Engineer: The target is pyridoxamine 5'-phosphate oxidase from Amycolatopsis: MTARLPTAERMTGEGTVLDWAAVRDGLTQAKSFWLATVRPDGLPHLRPLLCAWLDDALHVCSNPSARKAKNVDGGSAAAIGTSCPRFDVVVEGPAERVTDVAALRRIADAFRDKYGWPVVERDGALDAEYAAPTAGAPPFAAYTVTPVTAFVFPTTEGPAPTRWRFG

The starting design is an 89-residue minibinder: SDDDMTEEDRKEFMKFAKGQKKEVSKVADELDNSSSPKIRFLFLNVKIMIKGMLVDGPFASLKENKKAKKEYKKGVKLLEKAVEEDAKQ

Modelled complex:
Amino acid sequence: MTARLPTAERMTGEGTVLDWAAVRDGLTQAKSFWLATVRPDGLPHLRPLLCAWLDDALHVCSNPSARKAKNVDGGSAAAIGTSCPRFDVVVEGPAERVTDVAALRRIADAFRDKYGWPVVERDGALDAEYAAPTAGAPPFAAYTVTPVTAFVFPTTEGPAPTRWRFG
Amino acid sequence: SDDDMTEEDRKEFMKFAKGQKKEVSKVADELDNSSSPKIRFLFLNVKIMIKGMLVDGPFASLKENKKAKKEYKKGVKLLEKAVEEDAKQ
Repeated sequence: MTARLPTAERMTGEGTVLDWAAVRDGLTQAKSFWLATVRPDGLPHLRPLLCAWLDDALHVCSNPSARKAKNVDGGSAAAIGTSCPRFDVVVEGPAERVTDVAALRRIADAFRDKYGWPVVERDGALDAEYAAPTAGAPPFAAYTVTPVTAFVFPTTEGPAPTRWRFG
Repeated sequence: SDDDMTEEDRKEFMKFAKGQKKEVSKVADELDNSSSPKIRFLFLNVKIMIKGMLVDGPFASLKENKKAKKEYKKGVKLLEKAVEEDAKQ
């Protein structure tokens, strides 16, 4: 466990609170995610993509010329959402481009382990024989969304909608 | 904006994307469970690109939708090649 273990607060109603471990397992196993960013003109941008949970954060890849990458590079706020068998989850927080080579290697490993995608760090970016969906052509930049808040919306009876705070 | 893509072109794009979702559903059990990690990854790619076209298509510019369709077709060709190569084993 890390110093980043979040704390839960029930949002409405009565019901159990899903353990963070169950929420993290859902984030780890889910294959397709949505990334929300803000365009320069203030309008929303929402795109499906691959995402890996590693080091208590969510990581995505993109060619730097893609709209989502430009939005993050321009300072956009970010949210990442996905649907799991027992709940929907949204994670909100700042997004930053990853430039540290060791971090890029760990992120590449996480994508290879999760998706079987043969991605590697090369020359301070990510490279692969074939692109991930919506990542565009290589080279890819990696971006990390560091959780500040997560919202968990159970889709089964019993558990209650829950807000998680990181910090 | 709406001015970048005619209503007729948008309807045709959406028909294409919905048709691709239907075709993909027919092969999902086989390709999701392929013993080839490359096939499983490329099939996941195809599914995600269809989802993107369905979300963006109603609102995206002509240029954006044409690019998405082009990238999708490239993804399908990669998947088809991988399936063919696996079958020759």

How does it sit?

Analyst: All structures and binding effects here are predicted by computation, not measured. The binder lays its second helix across the target. Its Phe41 rests among the target's Leu50, Tyr115, Trp117 and Tyr130, with binder Leu44 and Ile48 packing further along. Binder Asn45 and Lys51 make hydrogen bonds, and Asp56 forms a salt bridge with target Arg47. Each trial is compared with the parent sequence, the best so far, and only improvements carry forward.

Engineer: What does Leu44→Ala + Lys51→Val do?

Analyst: It is expected to be a much weaker binder. Leu44 lay against the target's Lys31, Leu50 and Tyr115, while Lys51 hydrogen-bonded to Ser32 and touched Trp34. Shorter side chains plausibly give up these contacts, but no reliable pose emerges, and neither change can be singled out.

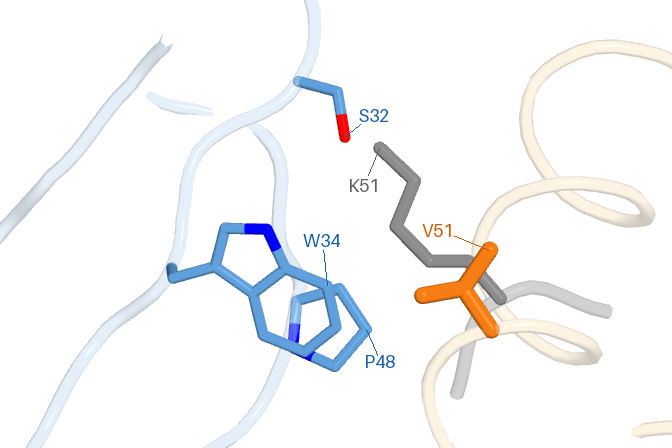
Lys51→Val near target Ser32, Trp34 and Pro48, with the old side chain gray, the new one orange and target residues blue. Here and below, any dashes link polar atoms that lie close in one sampled model; the text follows the consensus of the predictions, so the two can differ.

Engineer: And Leu44→Tyr?

Analyst: The design is predicted to bind more weakly. Its placement is uncertain, but a bulky, polar-tipped ring may fit poorly where leucine sat.

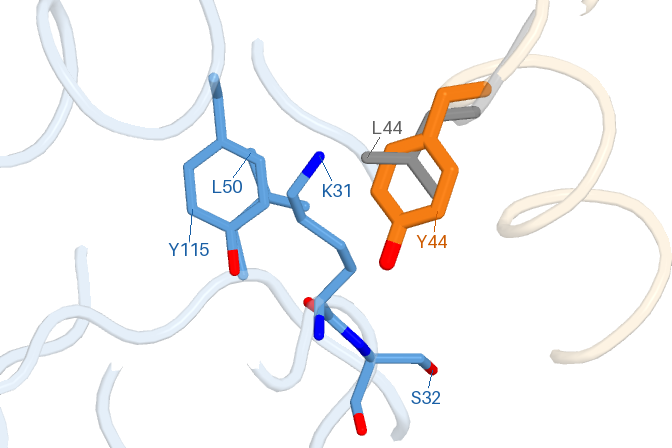
Leu44→Tyr beside target Lys31, Ser32, Leu50 and Tyr115.

Engineer: What about Leu42→Lys?

Analyst: This is expected to be a weaker binder, again without a dependable pose. Leucine leaned on target Tyr130, a contact that may suit a nonpolar side chain better than a charged one.

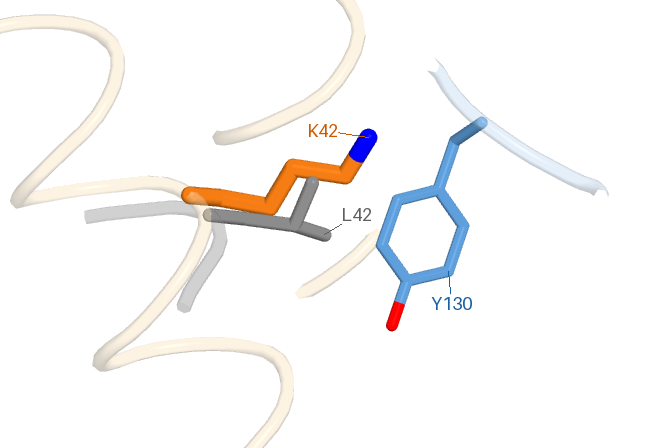
Leu42→Lys beside target Tyr130.

Engineer: Next is Lys51→Arg.

Analyst: Predicted binding is about the same, so lysine stays. Arginine, also long and positive, keeps the hydrogen bond to target Ser32 and the contact with Trp34.

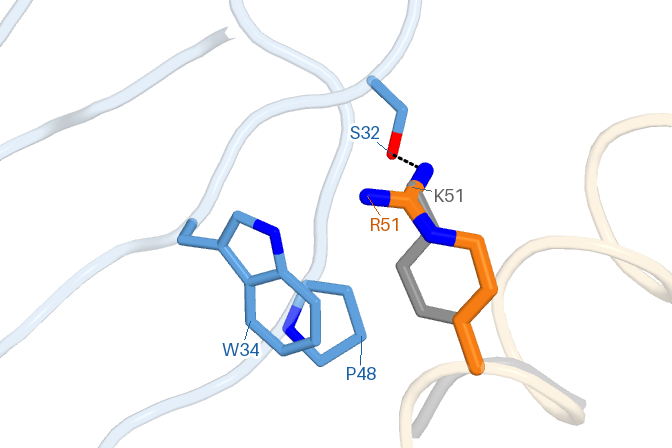
Lys51→Arg near target Ser32, Trp34 and Pro48.

Engineer: How does Asp56→Trp fare?

Analyst: It is predicted to bind more tightly and becomes the parent sequence. The salt bridge to target Arg47 goes, but tryptophan lies against Arg47 and Leu46 and hydrogen-bonds to Leu46's backbone. Covering that strand surface apparently outweighs the charge pair.

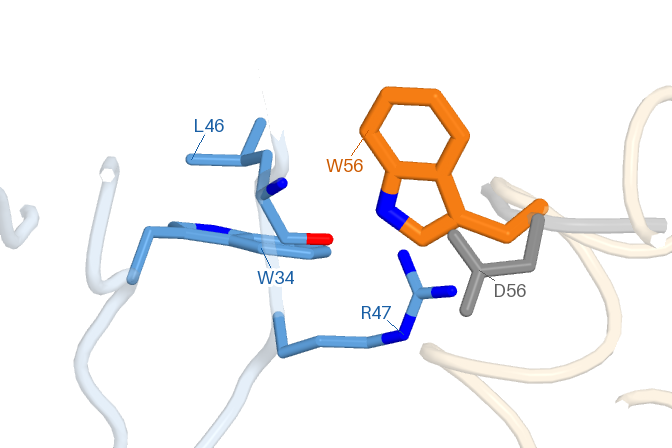
Asp56→Trp with target Trp34, Leu46 and Arg47.

Engineer: And Leu62→Lys + Glu71→Ser?

Analyst: The pair is expected to make a stronger binder, and both changes carry forward. These third-helix positions have no consistent contact with the target before or after, so the interface does not explain the gain.

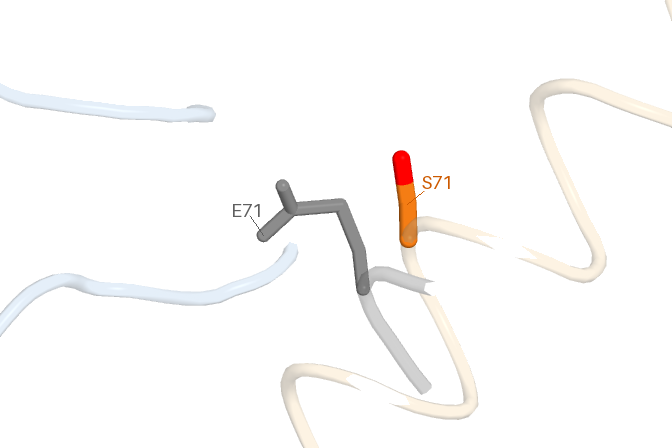
Glu71→Ser, with no target residue close enough to draw.

Engineer: What happens with Asn45→Leu + Gly52→Ile?

Analyst: The variant is predicted to bind much more weakly and cannot be placed with confidence. In the parent sequence, Asn45 nestles against the target's Ala132, Pro133 and Thr134, hydrogen-bonding to Thr134's backbone and side chain. Leucine cannot make those bonds, and isoleucine adds bulk where Gly52 just grazed target Pro48. Either could be responsible.

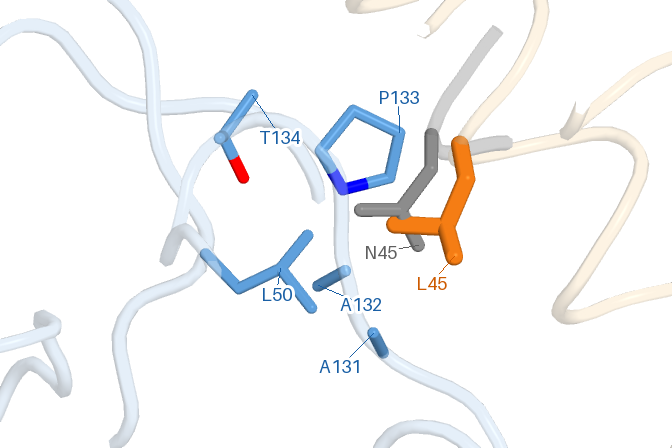
Asn45→Leu among target Leu50, Ala131, Ala132, Pro133 and Thr134.

Engineer: And Pro37→Asp + Glu64→Arg?

Analyst: A weaker binder is expected. Asp37 presses on target Gly116, which proline only brushed. Glu64, on the third helix, had salt bridges to the target's Arg39 and Arg47, whereas Arg64 puts positive charge near its Arg39 and Arg67. Binder Trp56 also loses contact with Arg47. Repulsion is a plausible cause, though the changes are not separated.

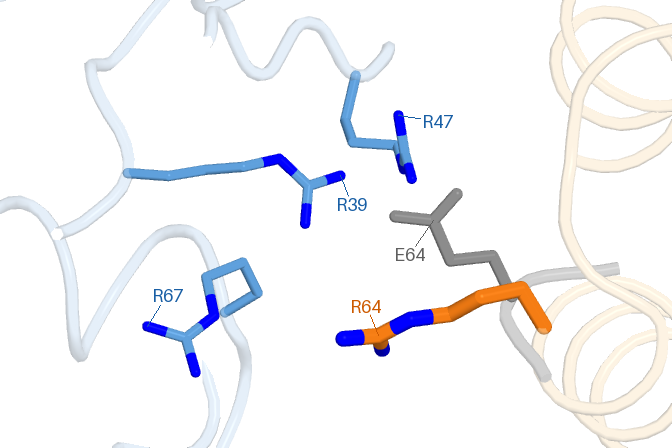
Glu64→Arg near target Arg39, Arg47 and Arg67.

Engineer: What of Lys38→Ala + Trp56→Asp?

Analyst: It is predicted to bind far more weakly. Alanine scarcely reaches target Tyr130, where lysine packed. Asp56 regains its salt bridge to target Arg47, but binder Glu64 loses its bridges and Phe41 leaves target Ala132, while binder Lys51 picks up target Pro48. Undoing the earlier gain at 56 probably contributes, leaving Lys38's share unclear.

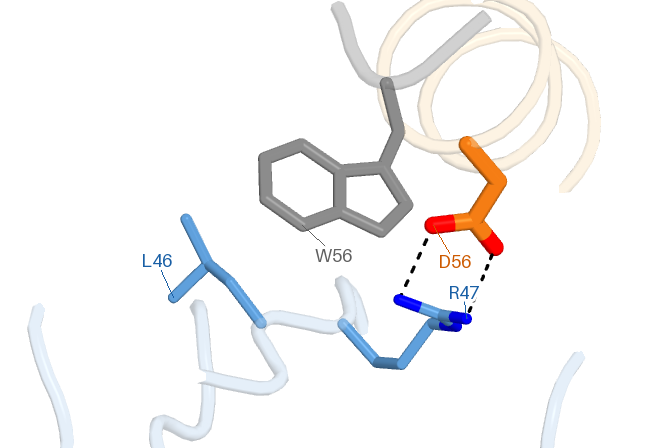
Trp56→Asp beside target Leu46 and Arg47.

Engineer: And Gly52→Arg?

Analyst: That is expected to be a weaker binder. Arginine reaches the target's Arg47 and Pro48, and binder Met49 gains contact with target Thr134. But the new charge sits beside positive Arg47, and bulk itself may be unwelcome in place of this glycine.

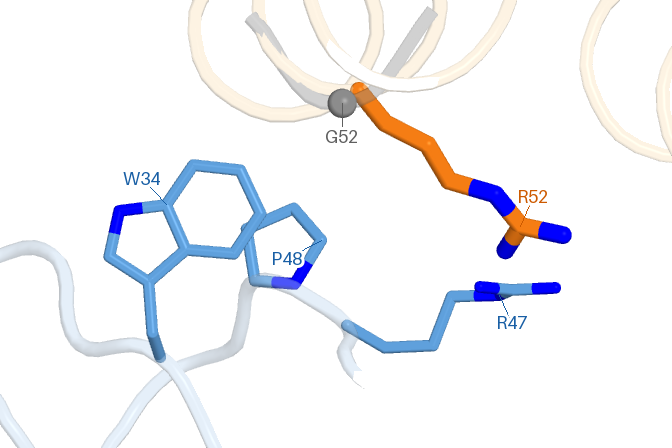
Gly52→Arg near target Trp34, Arg47 and Pro48.

Engineer: How about Gly75→Met?

Analyst: The design is predicted to bind much more weakly. Methionine extends from the third helix onto target Pro133, which glycine hardly reached. Added contact alone does not explain the loss, though the side chain might crowd that spot.

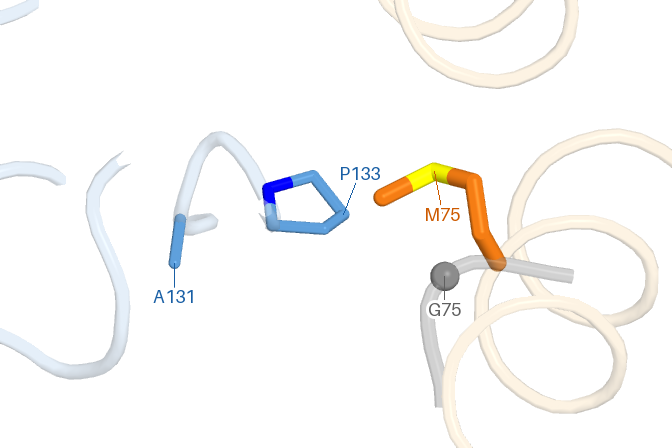
Gly75→Met near target Ala131 and Pro133.

Engineer: What does Asn45→Ala do?

Analyst: It is expected to be a far weaker binder. Alanine still touches target Pro133 but loses Ala132 and the hydrogen bonds to Thr134. This isolates position 45 and suggests that its polar amide matters, which also fits the earlier leucine variant.

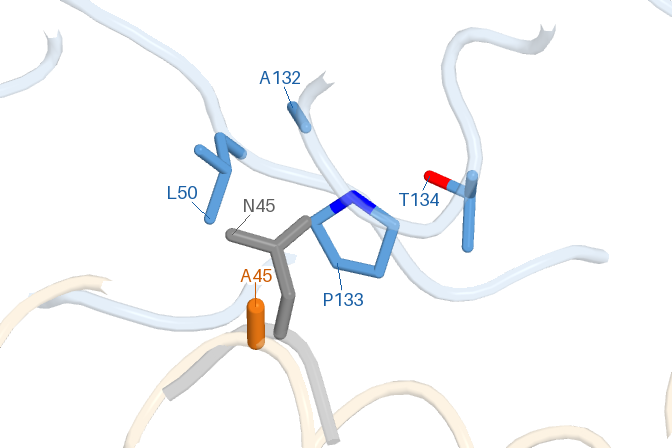
Asn45→Ala among target Leu50, Ala132, Pro133 and Thr134.

Engineer: And Trp56→Ile?

Analyst: This is predicted to bind much more tightly and becomes the parent sequence. Tryptophan rested on target Arg47, while isoleucine packs against Trp34. Both outdo aspartate, so the position seems to prefer nonpolar packing, with a compact, branched side chain fitting best beside Trp34's ring.

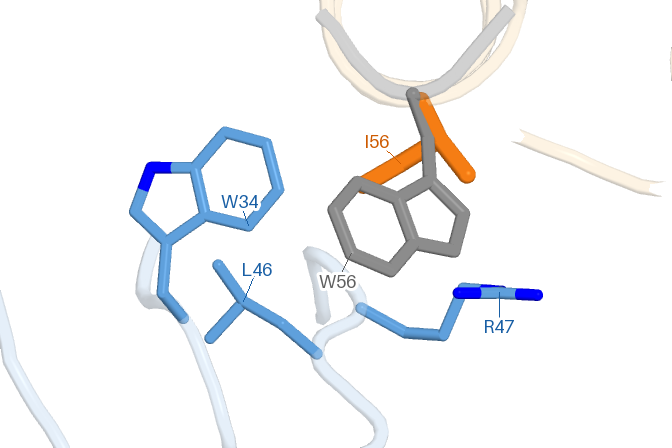
Trp56→Ile with target Trp34, Leu46 and Arg47.

Engineer: Next is Phe41→Asp.

Analyst: A much weaker binder is expected, and no trustworthy pose results. Phenylalanine filled a largely hydrophobic pocket formed by the target's Leu50, Tyr115, Trp117, Tyr130 and Ala132. Aspartate would leave it underfilled and bury a charge.

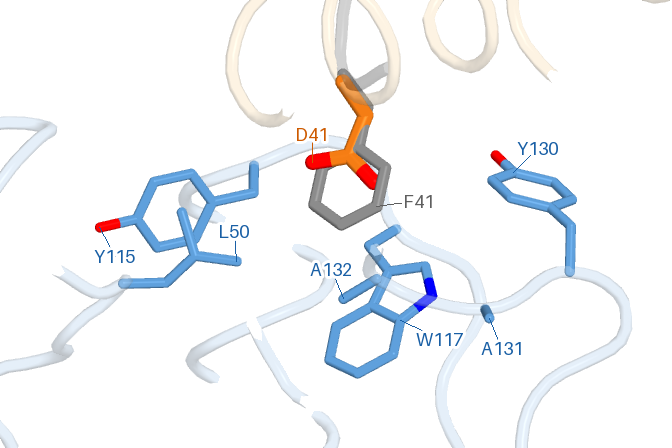
Phe41→Asp, laid onto the parent sequence's pose, among target Leu50, Tyr115, Trp117, Tyr130, Ala131 and Ala132.

Engineer: What about Met49→Gln + Lys51→Arg?

Analyst: Together they are predicted to bind more weakly. Methionine packed on target Pro133, whereas the more polar glutamine only skims Pro133 and Thr134. Arg51 keeps target Trp34 but this time lacks the hydrogen bond to Ser32. Its earlier neutral result points toward Gln49, but the lost bond leaves that in doubt.

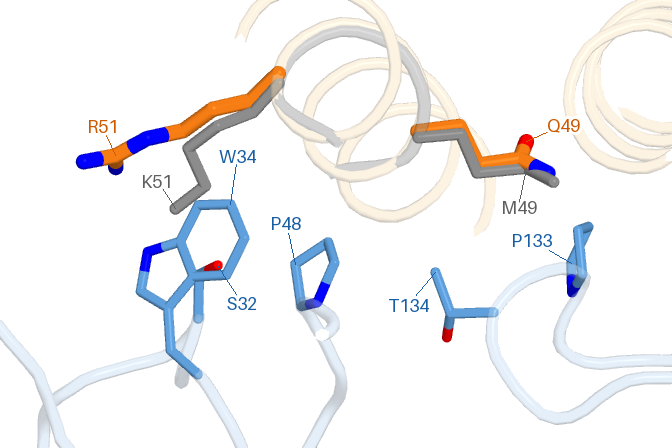
Met49→Gln + Lys51→Arg near target Ser32, Trp34, Pro48, Pro133 and Thr134.

Engineer: And Leu44→Tyr in this parent sequence?

Analyst: Here it is expected to be a much weaker binder. Tyrosine keeps target Lys31, gains Leu50 and hydrogen-bonds to Ser32's backbone, but loses Tyr115. Binder Ile48 also comes off Ser32. The ring seems to disturb neighboring packing, and the new bond does not compensate.

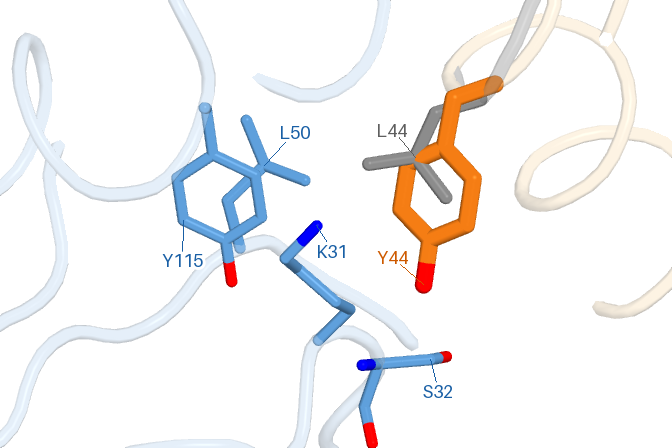
Leu44→Tyr amid target Lys31, Ser32, Leu50 and Tyr115.

Engineer: What happens with Ile48→Pro?

Analyst: It is predicted to bind far more weakly. Isoleucine spanned the target's Ser32, Pro48 and Thr134, and proline keeps only target Pro48. Binder Phe41 loses Tyr115, Leu42 loses Pro133, and Asn45 loses its bond to Thr134's backbone, although new contacts form with the target's Leu50, Ala131 and Pro133. Proline lacks a backbone NH and probably distorts the binding helix.

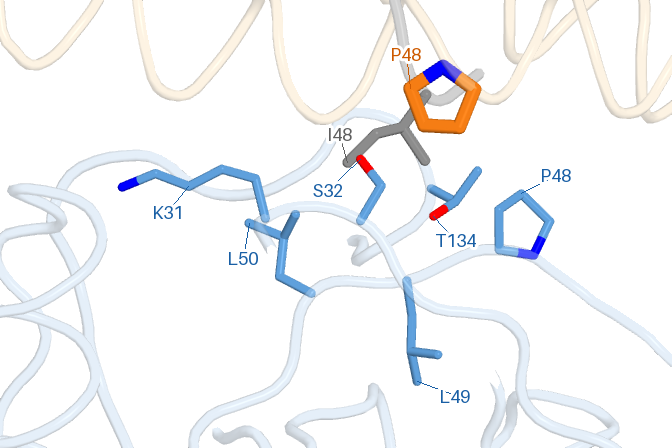
Ile48→Pro among target Lys31, Ser32, Pro48, Leu49, Leu50 and Thr134.

Engineer: Which design is best overall?

Analyst: The one carrying Asp56→Ile + Leu62→Lys + Glu71→Ser. It has a confidently modelled interface and is expected to be a much stronger binder than the start: SDDDMTEEDRKEFMKFAKGQKKEVSKVADELDNSSSPKIRFLFLNVKIMIKGMLVIGPFASKKENKKAKKSYKKGVKLLEKAVEEDAKQ

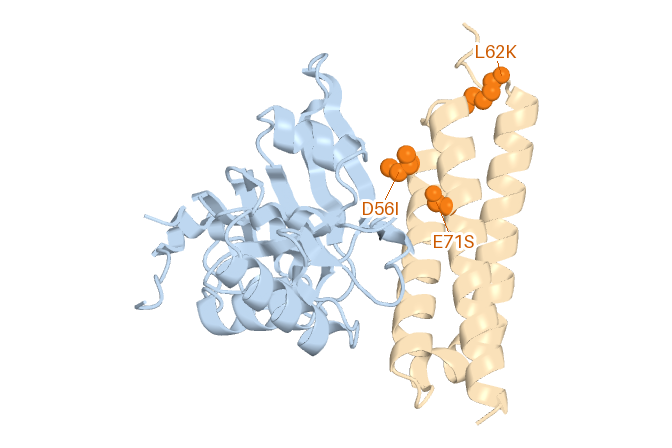
The final complex, with the target pale blue, the binder pale orange and side chains that differ from the start as orange spheres.

Engineer: What does this target want from a binder?

Analyst: The predictions favor an unbroken second helix with Phe41 in the aromatic pocket, leucine at 44, isoleucine at 48, and Asn45 hydrogen-bonding to target Thr134. They favor nonpolar side chains at 42, at 56, where isoleucine meets target Trp34, and tentatively at 49. Position 51 suits a long hydrogen-bond donor reaching target Ser32. Binder Lys38 against target Tyr130 and Glu64 facing the target's arginines look worth keeping, though neither is changed alone.

They disfavor charge in the pocket, tyrosine at 44, proline in the middle of the binding helix, large replacements for Gly52 and Gly75, and positive charge near the target's Arg39 and Arg47.